The target is a histidine kinase from Faecalibacterium, and the sequence used here may be a single domain of it. The binder is a 78-residue miniprotein.

Target sequence: MRRRNDGAGASPQEEFGDVCFHALGIIDQNREYLQMHLLASADLPTRQALSDIQIESARLDRTVRNAITLYQLENEELSELQPLDLCGLLEKAGRLAPDIRRSLEITLTTESGDIEHCAVMGVPDEAEQLLLHLISNALRACDAGGRVWVSLKQKKTGVALRVEDNGCGLMEEDPIENNRRFLSGAKLGLRICRLICRRAGWKLTLTARPGGGTRAQVVFPLASCEDIPPEMELHSDEENDIRAARFASRAAQELLLLRRY

Starting binder: MLDSYPSPGFISFMKILEEALERAAKNKDRQSFSRLLELYREAYKKHYGFPAPEYIGELPFDQLEEGYRLFRAEMRRK

Predicted complex (target, then binder):
């Protein structure tokens, strides 16, 4: 609870983030410089070192961002709720399919059935993070040739968003995995998903998929799928474009890190 | 991984902004174009360490699409 222990000035998590992202920026700028100047002449060990710097910097960046996000979800008020189109989230997932196939040799497909529009009140950035973390976990469970399905289903209790895979199956909690599991972000990502859902009144469940793999399901109990709310047209075109760019950037980073694990 | 430079996240971010800038230019939407261009220039400078050309942001509407096309061609030479 932030109210009782806030110090004067910036929070420790904000100061930690500022220091980390500043240092990572310098590291990435210099790695890019070296790569640009060494590309044609680099021997294999040098190419590997540049790749390792890129990967580990990206991993640290993700870890710091997820830790700050987790802190904010635990300690800050929910942002102003806005109408969200769940079909729009599904479309964002579908746009990842070519890059996922190219990078991981995994097929991602989307299905909405008869649902053309489905509005829910929420925080757009949190819904996008939720979707991306669930997809990332599904991809981590798969090998090349695997499949991920992202779908919307009408239910009596609301609308369900499902992210399913045919990978290694439900990841039971194993507290003994080494530090690499934390650095991969899988544990933080799922915890973030749970907090987003708890705050929004959405129900997240993870179950074994019949025939193998995992089903992650989020039920939106107050979703309305009859018509597009007029408010969904109130997001400006440039705001929608900025969101898409940020989603794509975050997705590309996830794909980079998945190829190493 | 030398063949994946610059960062995939940066590449994806900039490609979507470029598409959005092109749409704003075609639609003569100066306000959206100016905001998107500001974000594009900020990301460019942060990534490369030097600024992108700035002259395009003050073009008349009837020159916006052509000016942006020339800007893109200049950026690709770098």
């Amino acid at each position: 609870m932030r109210r009782r222990n806030d110090g004067a000035g910036a929070s420790p998590q904000e100061e930690f983030g500022d220091v980390c992202f500043h240092a990572l920026g310098i590291i990435d700028q210099n790695r890019e410089y070296l790569q640009m100047h060494l590309l044609a002449s680099a021997d294999l060990p040098t190419r590997q070192a540049l790749s390792d710097i890129q990967i580990e910097s990206a991993r640290l960046d993700r870890t710091v961002r997820n830790a700050i996000t987790l802190y904010q979800l635990e300690n800050e008020e929910l942002s102003e709720l806005q109408p969200l189109d769940l079909c729009g989230l599904l479309e964002k997932a579908g746009r990842l399919a070519p890059d996922i196939r190219r990078s991981l040799e995994i097929t991602l497909t989307t299905e909405s059935g008869d649902i053309e529009h489905c509005a829910v009140m929420g925080v757009p950035d949190e819904a996008e993070q939720l979707l991306l973390h669930l997809i990332s976990n599904a991809l981590r469970a798969c090998d090349a040739g695997g499949r991920v399905w992202v779908s919307l289903k009408q239910k009596k209790t609301g609308v369900a968003l499902r992210v399913e895979d045919n990978g290694c199956g439900l990841m039971e909690e194993d507290p003994i995995e080494n530090n690499r599991r934390f650095l991969s972000g899988a544990k933080l990502g799922l915890r973030i998903c749970r907090l987003i859902c708890r705050r929004a009144g959405w129900k997240l469940t993870l179950t074994a998929r019949p025939g193998g793999g995992t089903r992650a399901q989020v039920v939106f109990p107050l979703a309305s799928c009859e018509d597009i709310p007029p408010e969904m047209e109130l997001h400006s075109d440039e705001e929608n474009d900025i969101r898409a760019a940020r989603f794509a950037s975050r997705a590309a980073q996830e794909l980079l890190l998945l190829r190493r694990y | 991984m030398l063949d994946s430079y610059p960062s995939p996240g940066f590449i994806s971010f900039m490609k979507i902004l470029e598409e959005a800038l092109e749409r704003a230019a075609k639609n003569k939407d100066r306000q959206s174009f100016s905001r998107l261009l500001e974000l594009y220039r900020e990301a460019y400078k942060k990534h490369y360490g030097f600024p992108a050309p700035e002259y395009i942001g003050e073009l008349p509407f009837d020159q916006l699409e052509e000016g942006y096309r020339l800007f893109r061609a200049e950026m690709r030479r770098k």

The site is largely helical and draws on three stretches of the target: Phe21 to Glu32, Gln54 to Arg65, and Glu238 to Leu257. No binding has been measured; every structure and outcome here is a computed prediction. Each variant carries mutations in the binder and is compared with the baseline, the best design up to that point.

## Variant 1: the N-terminal loop

Asp3Tyr + Ser4Val changes two small polar residues. Their contacts are unknown, because the starting binder has no reliably modelled position on the target. The variant is predicted to engage the target more strongly and becomes the baseline.

Tyr3 rests against target Gln35, Leu39 and Ser51, while Val4 forms a backbone hydrogen bond with target Gln54. The added nonpolar surface may help the loop settle.

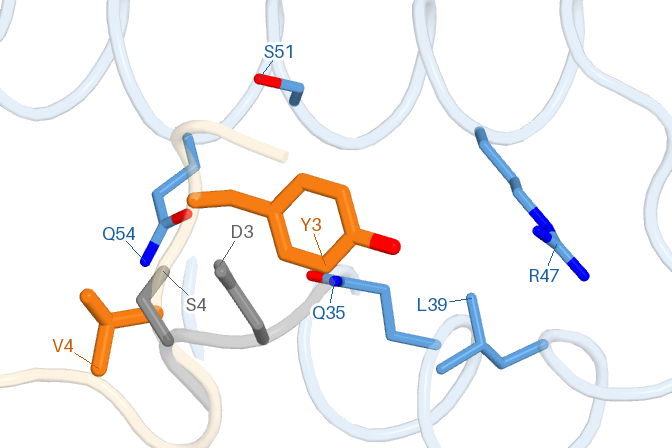
Asp3Tyr + Ser4Val near target Gln35, Leu39, Ser51 and Gln54, with old side chains gray, new ones orange and target residues blue. These views use one predicted model apiece and draw its polar contacts as dashes; some don't hold up in repeat predictions, and the text doesn't count them.

## Variant 2: helices 1 and 2

In Pro8Ala + Ile16Val + Leu36Tyr, the original residues touch target Leu256, Ala244 and Ala245, and Glu238, respectively. The predicted verdict is a greatly impaired binder.

No dependable binding arrangement emerges. Three packing residues change together, so the cause cannot be singled out.

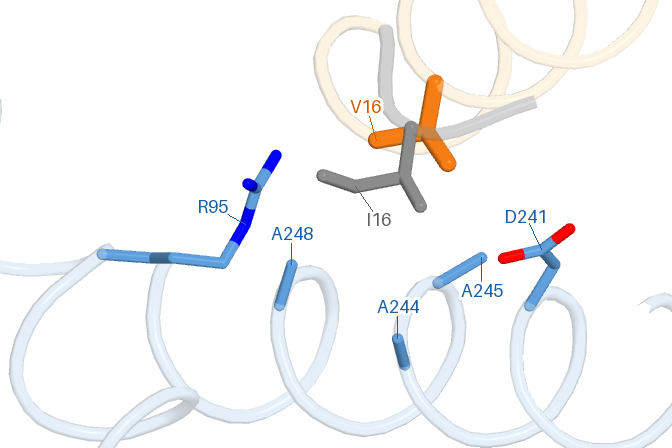
Ile16Val beside target Ala244 and Ala245.

## Variant 3: positions 6 and 36

Pro6Asn + Leu36Tyr replaces a loop proline lying against target Glu32 and the leucine against target Glu238. Predicted affinity sinks far below the baseline.

The placement is again uncertain. Leu36Tyr is common to this variant and the previous one, which makes the larger ring a suspect without proving it responsible.

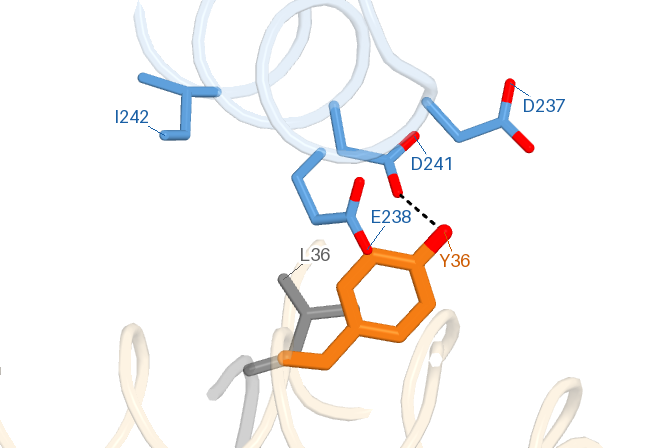
Leu36Tyr near target Glu238, Asp241 and Ile242.

## Variant 4: positions 6 and 16

Pro6Asn + Ile16Val alters the proline at target Glu32 and the isoleucine over target Ala244 and Ala245. This variant is expected to bind much more strongly and is the new baseline.

Val16 keeps both alanine contacts, while Asn6 has no lasting partner. The binder shifts: Tyr3 leaves target Gln35 and Ser51 for His22 and Ile26, and Val4 loses its hydrogen bond. Removing proline may free the loop to reseat, though either mutation could contribute. Both previously appeared with Leu36Tyr, strengthening the suspicion against that change.

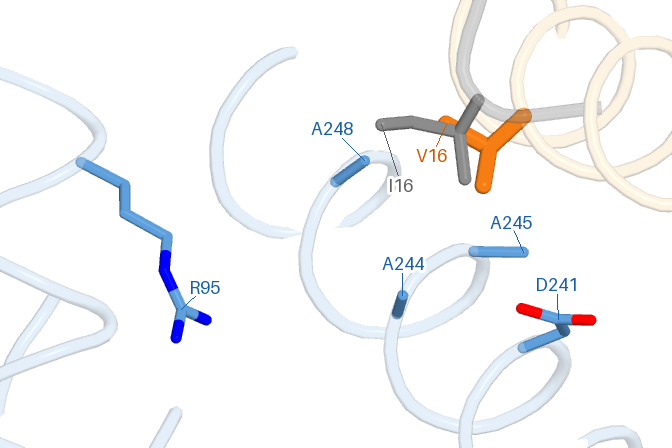
Ile16Val near target Ala244, Ala245 and Ala248.

## Variant 5: positions 5 and 36

Tyr5Val + Leu36Asn removes a ring that contacts target Leu24, Asp28, Ser57 and Asp61 and hydrogen-bonds to the target Ala58 backbone. Leu36 lies against target Glu238. The modelled result is a severely impaired binder.

No clear docking position remains. Valine has neither tyrosine's reach nor its hydroxyl, a plausible cause, although the polar Asn36 may also cost packing.

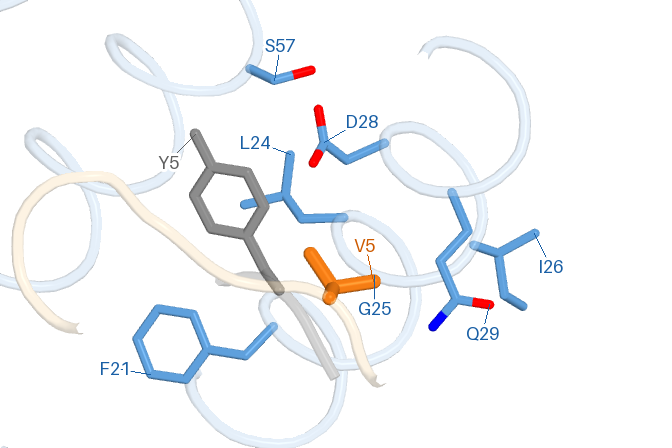
Tyr5Val among target Leu24, Asp28 and Ser57.

## Variant 6: positions 7 and 23

Ser7Asp + Arg23Met changes a serine that grazes target Asp61 and Arg65 and an arginine salt-bridged to target Asp241. Computed affinity falls well below the baseline.

The binder cannot be placed reliably. Methionine cannot form the salt bridge, and Asp7 may be repelled by target Asp61 despite the nearby arginine.

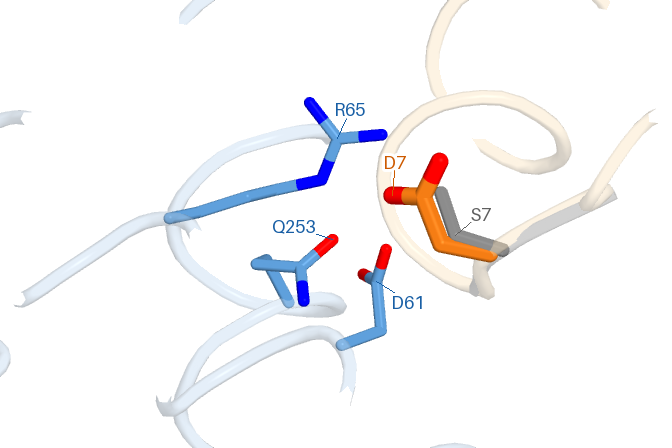
Ser7Asp near target Asp61, Arg65 and Gln253.

## Variant 7: two aromatic residues

In Tyr3Phe + Phe13Leu, the original tyrosine meets target His22, Ile26 and Gln29, and the phenylalanine covers target Ala245, Arg246 and Ser249. The variant is predicted to engage the target far less strongly.

Its position is unresolved. Leucine may cover this helical surface less well than a flat ring, but the loss of Tyr3's hydroxyl could also matter.

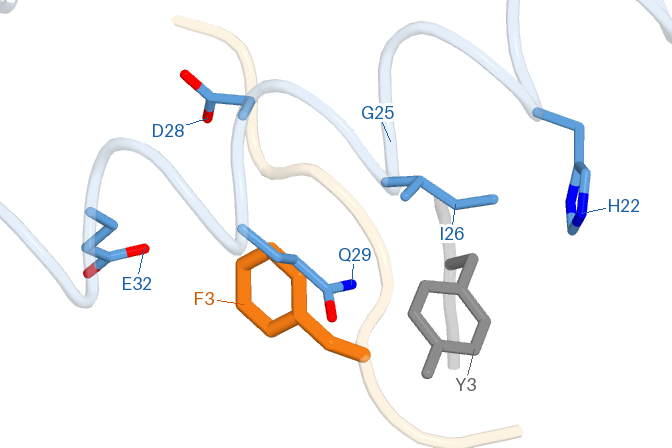
Tyr3Phe beside target His22, Ile26 and Gln29.

## Variant 8: positions 13, 35 and 46

Phe13Met + Arg35Glu + Lys46Glu replaces the ring over target Ala245, Arg246 and Ser249, an arginine salt-bridged to target Glu238, and a lysine brushing target Met1. The prediction is a badly impaired binder.

No convincing complex forms. Glu35 would face a like charge, and flexible methionine may be a poor substitute for the ring.

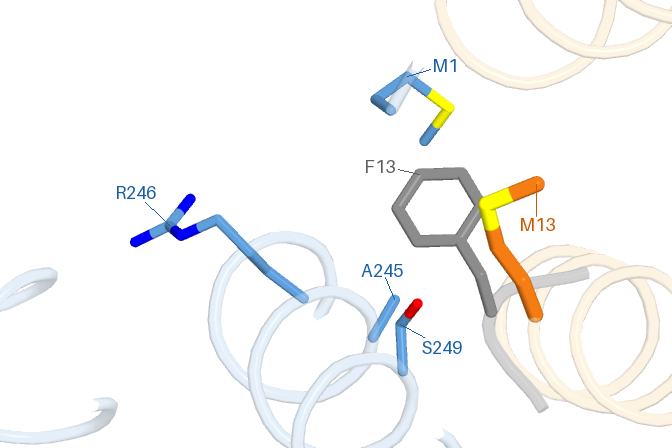
Phe13Met beside target Ala245, Arg246 and Ser249.

## Variant 9: positions 3, 10 and 23

Tyr3Glu + Phe10Leu + Arg23Ala affects the tyrosine at target His22, Ile26 and Gln29, a slight contact with target Ser249, and the salt bridge to target Asp241. Expected affinity drops far below the baseline.

The model finds no settled arrangement. Losing both aromatic packing and a charge pair is a likely explanation.

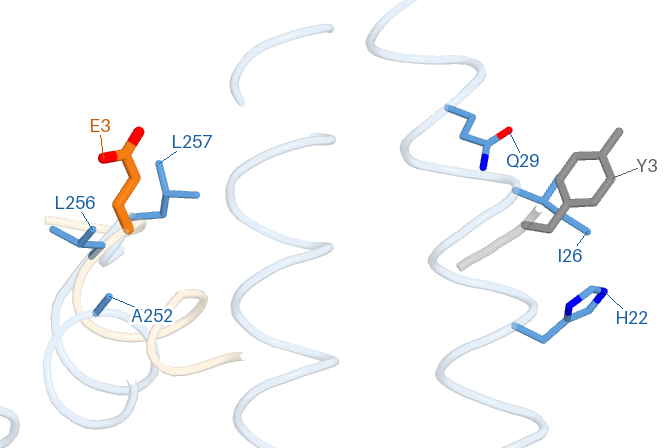
Tyr3Glu near target His22, Ile26 and Gln29.

## Variant 10: positions 2, 32 and 39

In Leu2Ser + Ser32Ala + Leu39Ala, Leu2 has a backbone hydrogen bond with target Gln29, Ser32 only skims target Glu238, and Leu39 touches target Ile242. Predicted binding is stronger, and all three mutations enter the baseline.

Ser2 retains the backbone bond, Ala32 sits against target Glu238, and Ala39 still reaches target Ile242. Binder Leu17 and Arg35 now also contact that isoleucine, and Arg35 switches its salt bridge from target Glu238 to Glu239. Alanine is compact and favors helices, so the pair may let helix 2 fit more closely, though no mutation is tested alone.

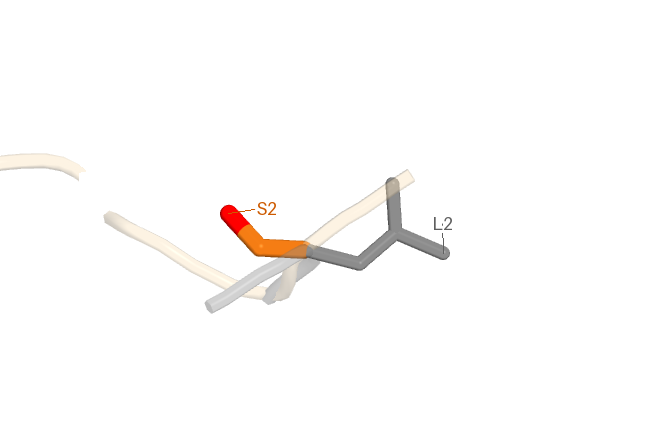
Leu2Ser, with no target residue close enough to be drawn.

## Variant 11: positions 36 and 47

Leu36Tyr + His47Tyr replaces the leucine now touching target Glu238 and Ile242 and a histidine without a consistent target contact. The computed verdict is a greatly impaired binder.

Tyr36 adds a hydrogen bond to target Asp241, and Tyr47 bonds with target Asp28 and Gln29. However, the binder shifts, Tyr3 leaves target His22 and Ile26, and Tyr5 loses its bond to target Ala58. Binder Asp29 also approaches the like-charged target Glu238. These costs apparently outweigh the new bonds.

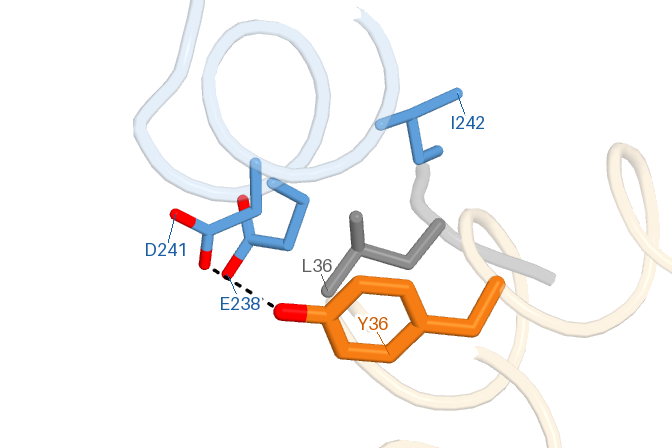
Leu36Tyr among target Glu238, Asp241 and Ile242.

## Variant 12: positions 36 and 68

Leu36Tyr + Tyr68Leu changes the leucine at target Glu238 and Ile242 and a helix 3 residue with no regular target contact. Modelled affinity lies far below the baseline.

Tyr36 again bonds to target Asp241, and binder Asp29 again nears target Glu238. Helix 1 loses Pro8's contact with target Ala252 and the hydrogen bonds from Gly9 and Ser12 to target Ser249 and Ala248. Leu68 does not engage the target, so any effect it has is presumably indirect.

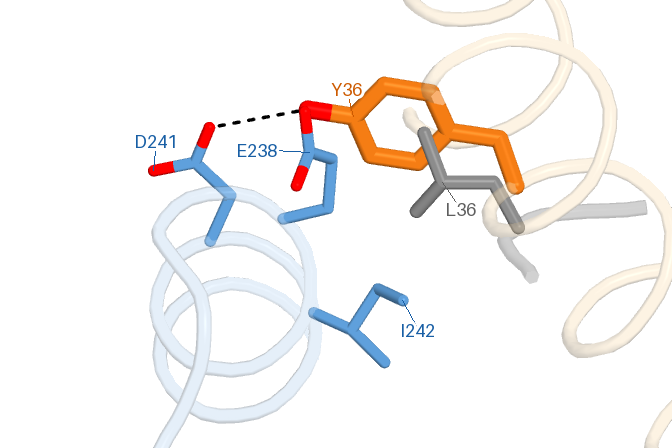
Leu36Tyr beside target Glu238, Asp241 and Ile242.

## Variant 13: positions 12 and 36

Ser12Ala + Leu36Tyr removes a hydroxyl bonded to the target Ala248 backbone and enlarges the residue at target Glu238 and Ile242. The variant is predicted to bind about as strongly as the baseline, which is retained.

Ala12 lightly touches target Ala248, Ser249 and Ala252. Tyr36 bonds to target Asp241, but binder Leu17 and Ala20 lose contacts and Asp29 again nears target Glu238. Tyrosine at 36 can therefore be tolerated, depending on its context; the contacts do not explain why it is here.

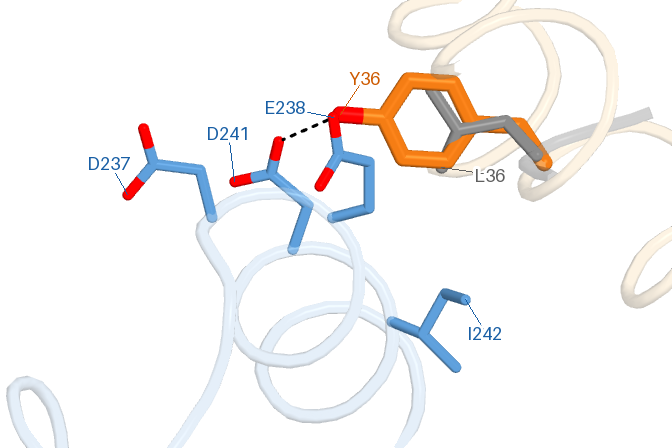
Leu36Tyr near target Asp237, Glu238, Asp241 and Ile242.

## Variant 14: positions 32 and 47

Ala32Ser + His47Tyr restores serine against target Glu238 and replaces the histidine that has no stable target partner. The predicted verdict is an impaired binder.

Ser32 hydrogen-bonds to target Glu238, and Tyr47 to target Asp28 and Gln29. The binder shifts, pulling Tyr3 off target His22 and Ile26 and Tyr5 off target Asp28. Both Tyr47 variants displace Tyr3, suggesting that the new ring competes with the N-terminal loop.

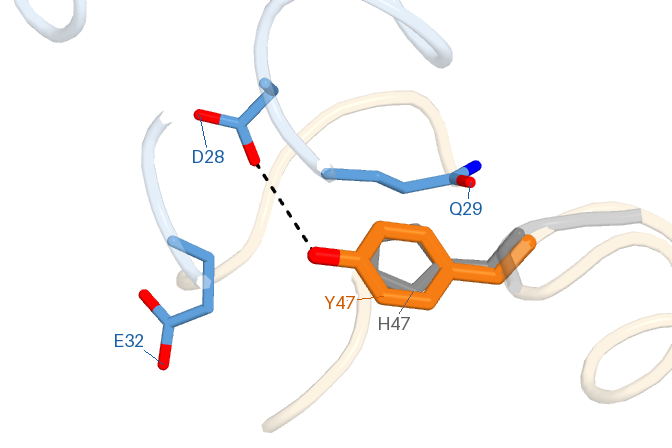
His47Tyr near target Asp28, Gln29 and Glu32.

## Variant 15: helix 1

Phe13Leu + Leu17Tyr changes the ring on target Ala245, Arg246 and Ser249 and the leucine on target Ile242 and Ala245. Predicted affinity falls far below the baseline.

No reliable placement survives. Tyr17 may crowd the interface, and every variant lacking Phe13 fares poorly, though always with other mutations present.

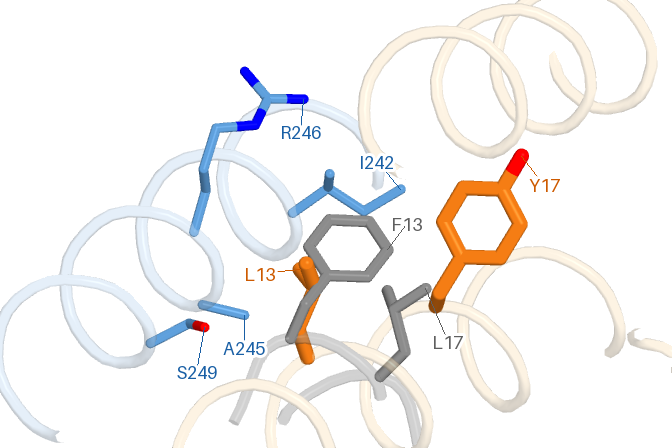
Phe13Leu + Leu17Tyr beside target Ile242, Ala245, Arg246 and Ser249.

## What the target asks of a binder

The best design is variant 10, which carries Leu2Ser + Asp3Tyr + Ser4Val + Pro6Asn + Ile16Val + Ser32Ala + Leu39Ala. It is predicted to bind far better than the starting design, with a confidently modelled interface.

Final binder: MSYVYNSPGFISFMKVLEEALERAAKNKDRQAFSRLLEAYREAYKKHYGFPAPEYIGELPFDQLEEGYRLFRAEMRRK

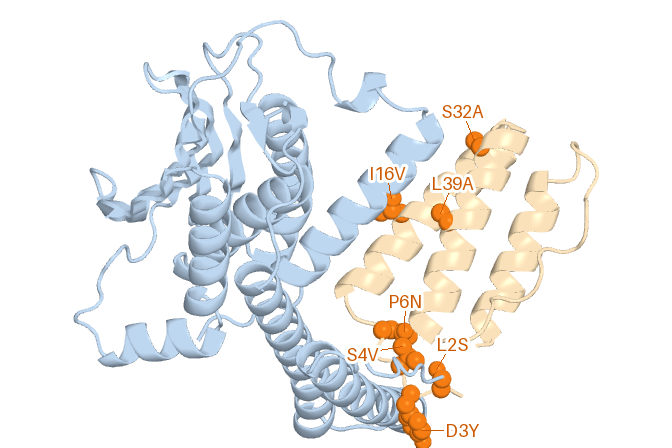
The final complex, with the target pale blue, the binder pale orange and side chains that differ from the start as orange spheres.

The predictions favor two tyrosines in the binder's N-terminal loop: Tyr3 against target His22, Ile26 and Gln29, and Tyr5 between target Leu24, Asp28, Ser57 and Asp61. Along helix 1, they favor aromatic Phe13 with aliphatic Val16 and Leu17 around target Ala245. On helix 2, small Ala32 and Ala39 flank Leu36 over target Glu238 and Ile242. Positive Arg23 and Arg35 complement target Asp241 and Glu239.

The predictions disfavor removing those rings or arginines, placing acids near the target's acidic residues, and introducing tyrosine at 47 or, in most contexts, at 36. Because mutations always come in groups, these preferences are inferences. Across the variants, added hydrogen bonds bring no predicted gain when they come at the expense of existing packing.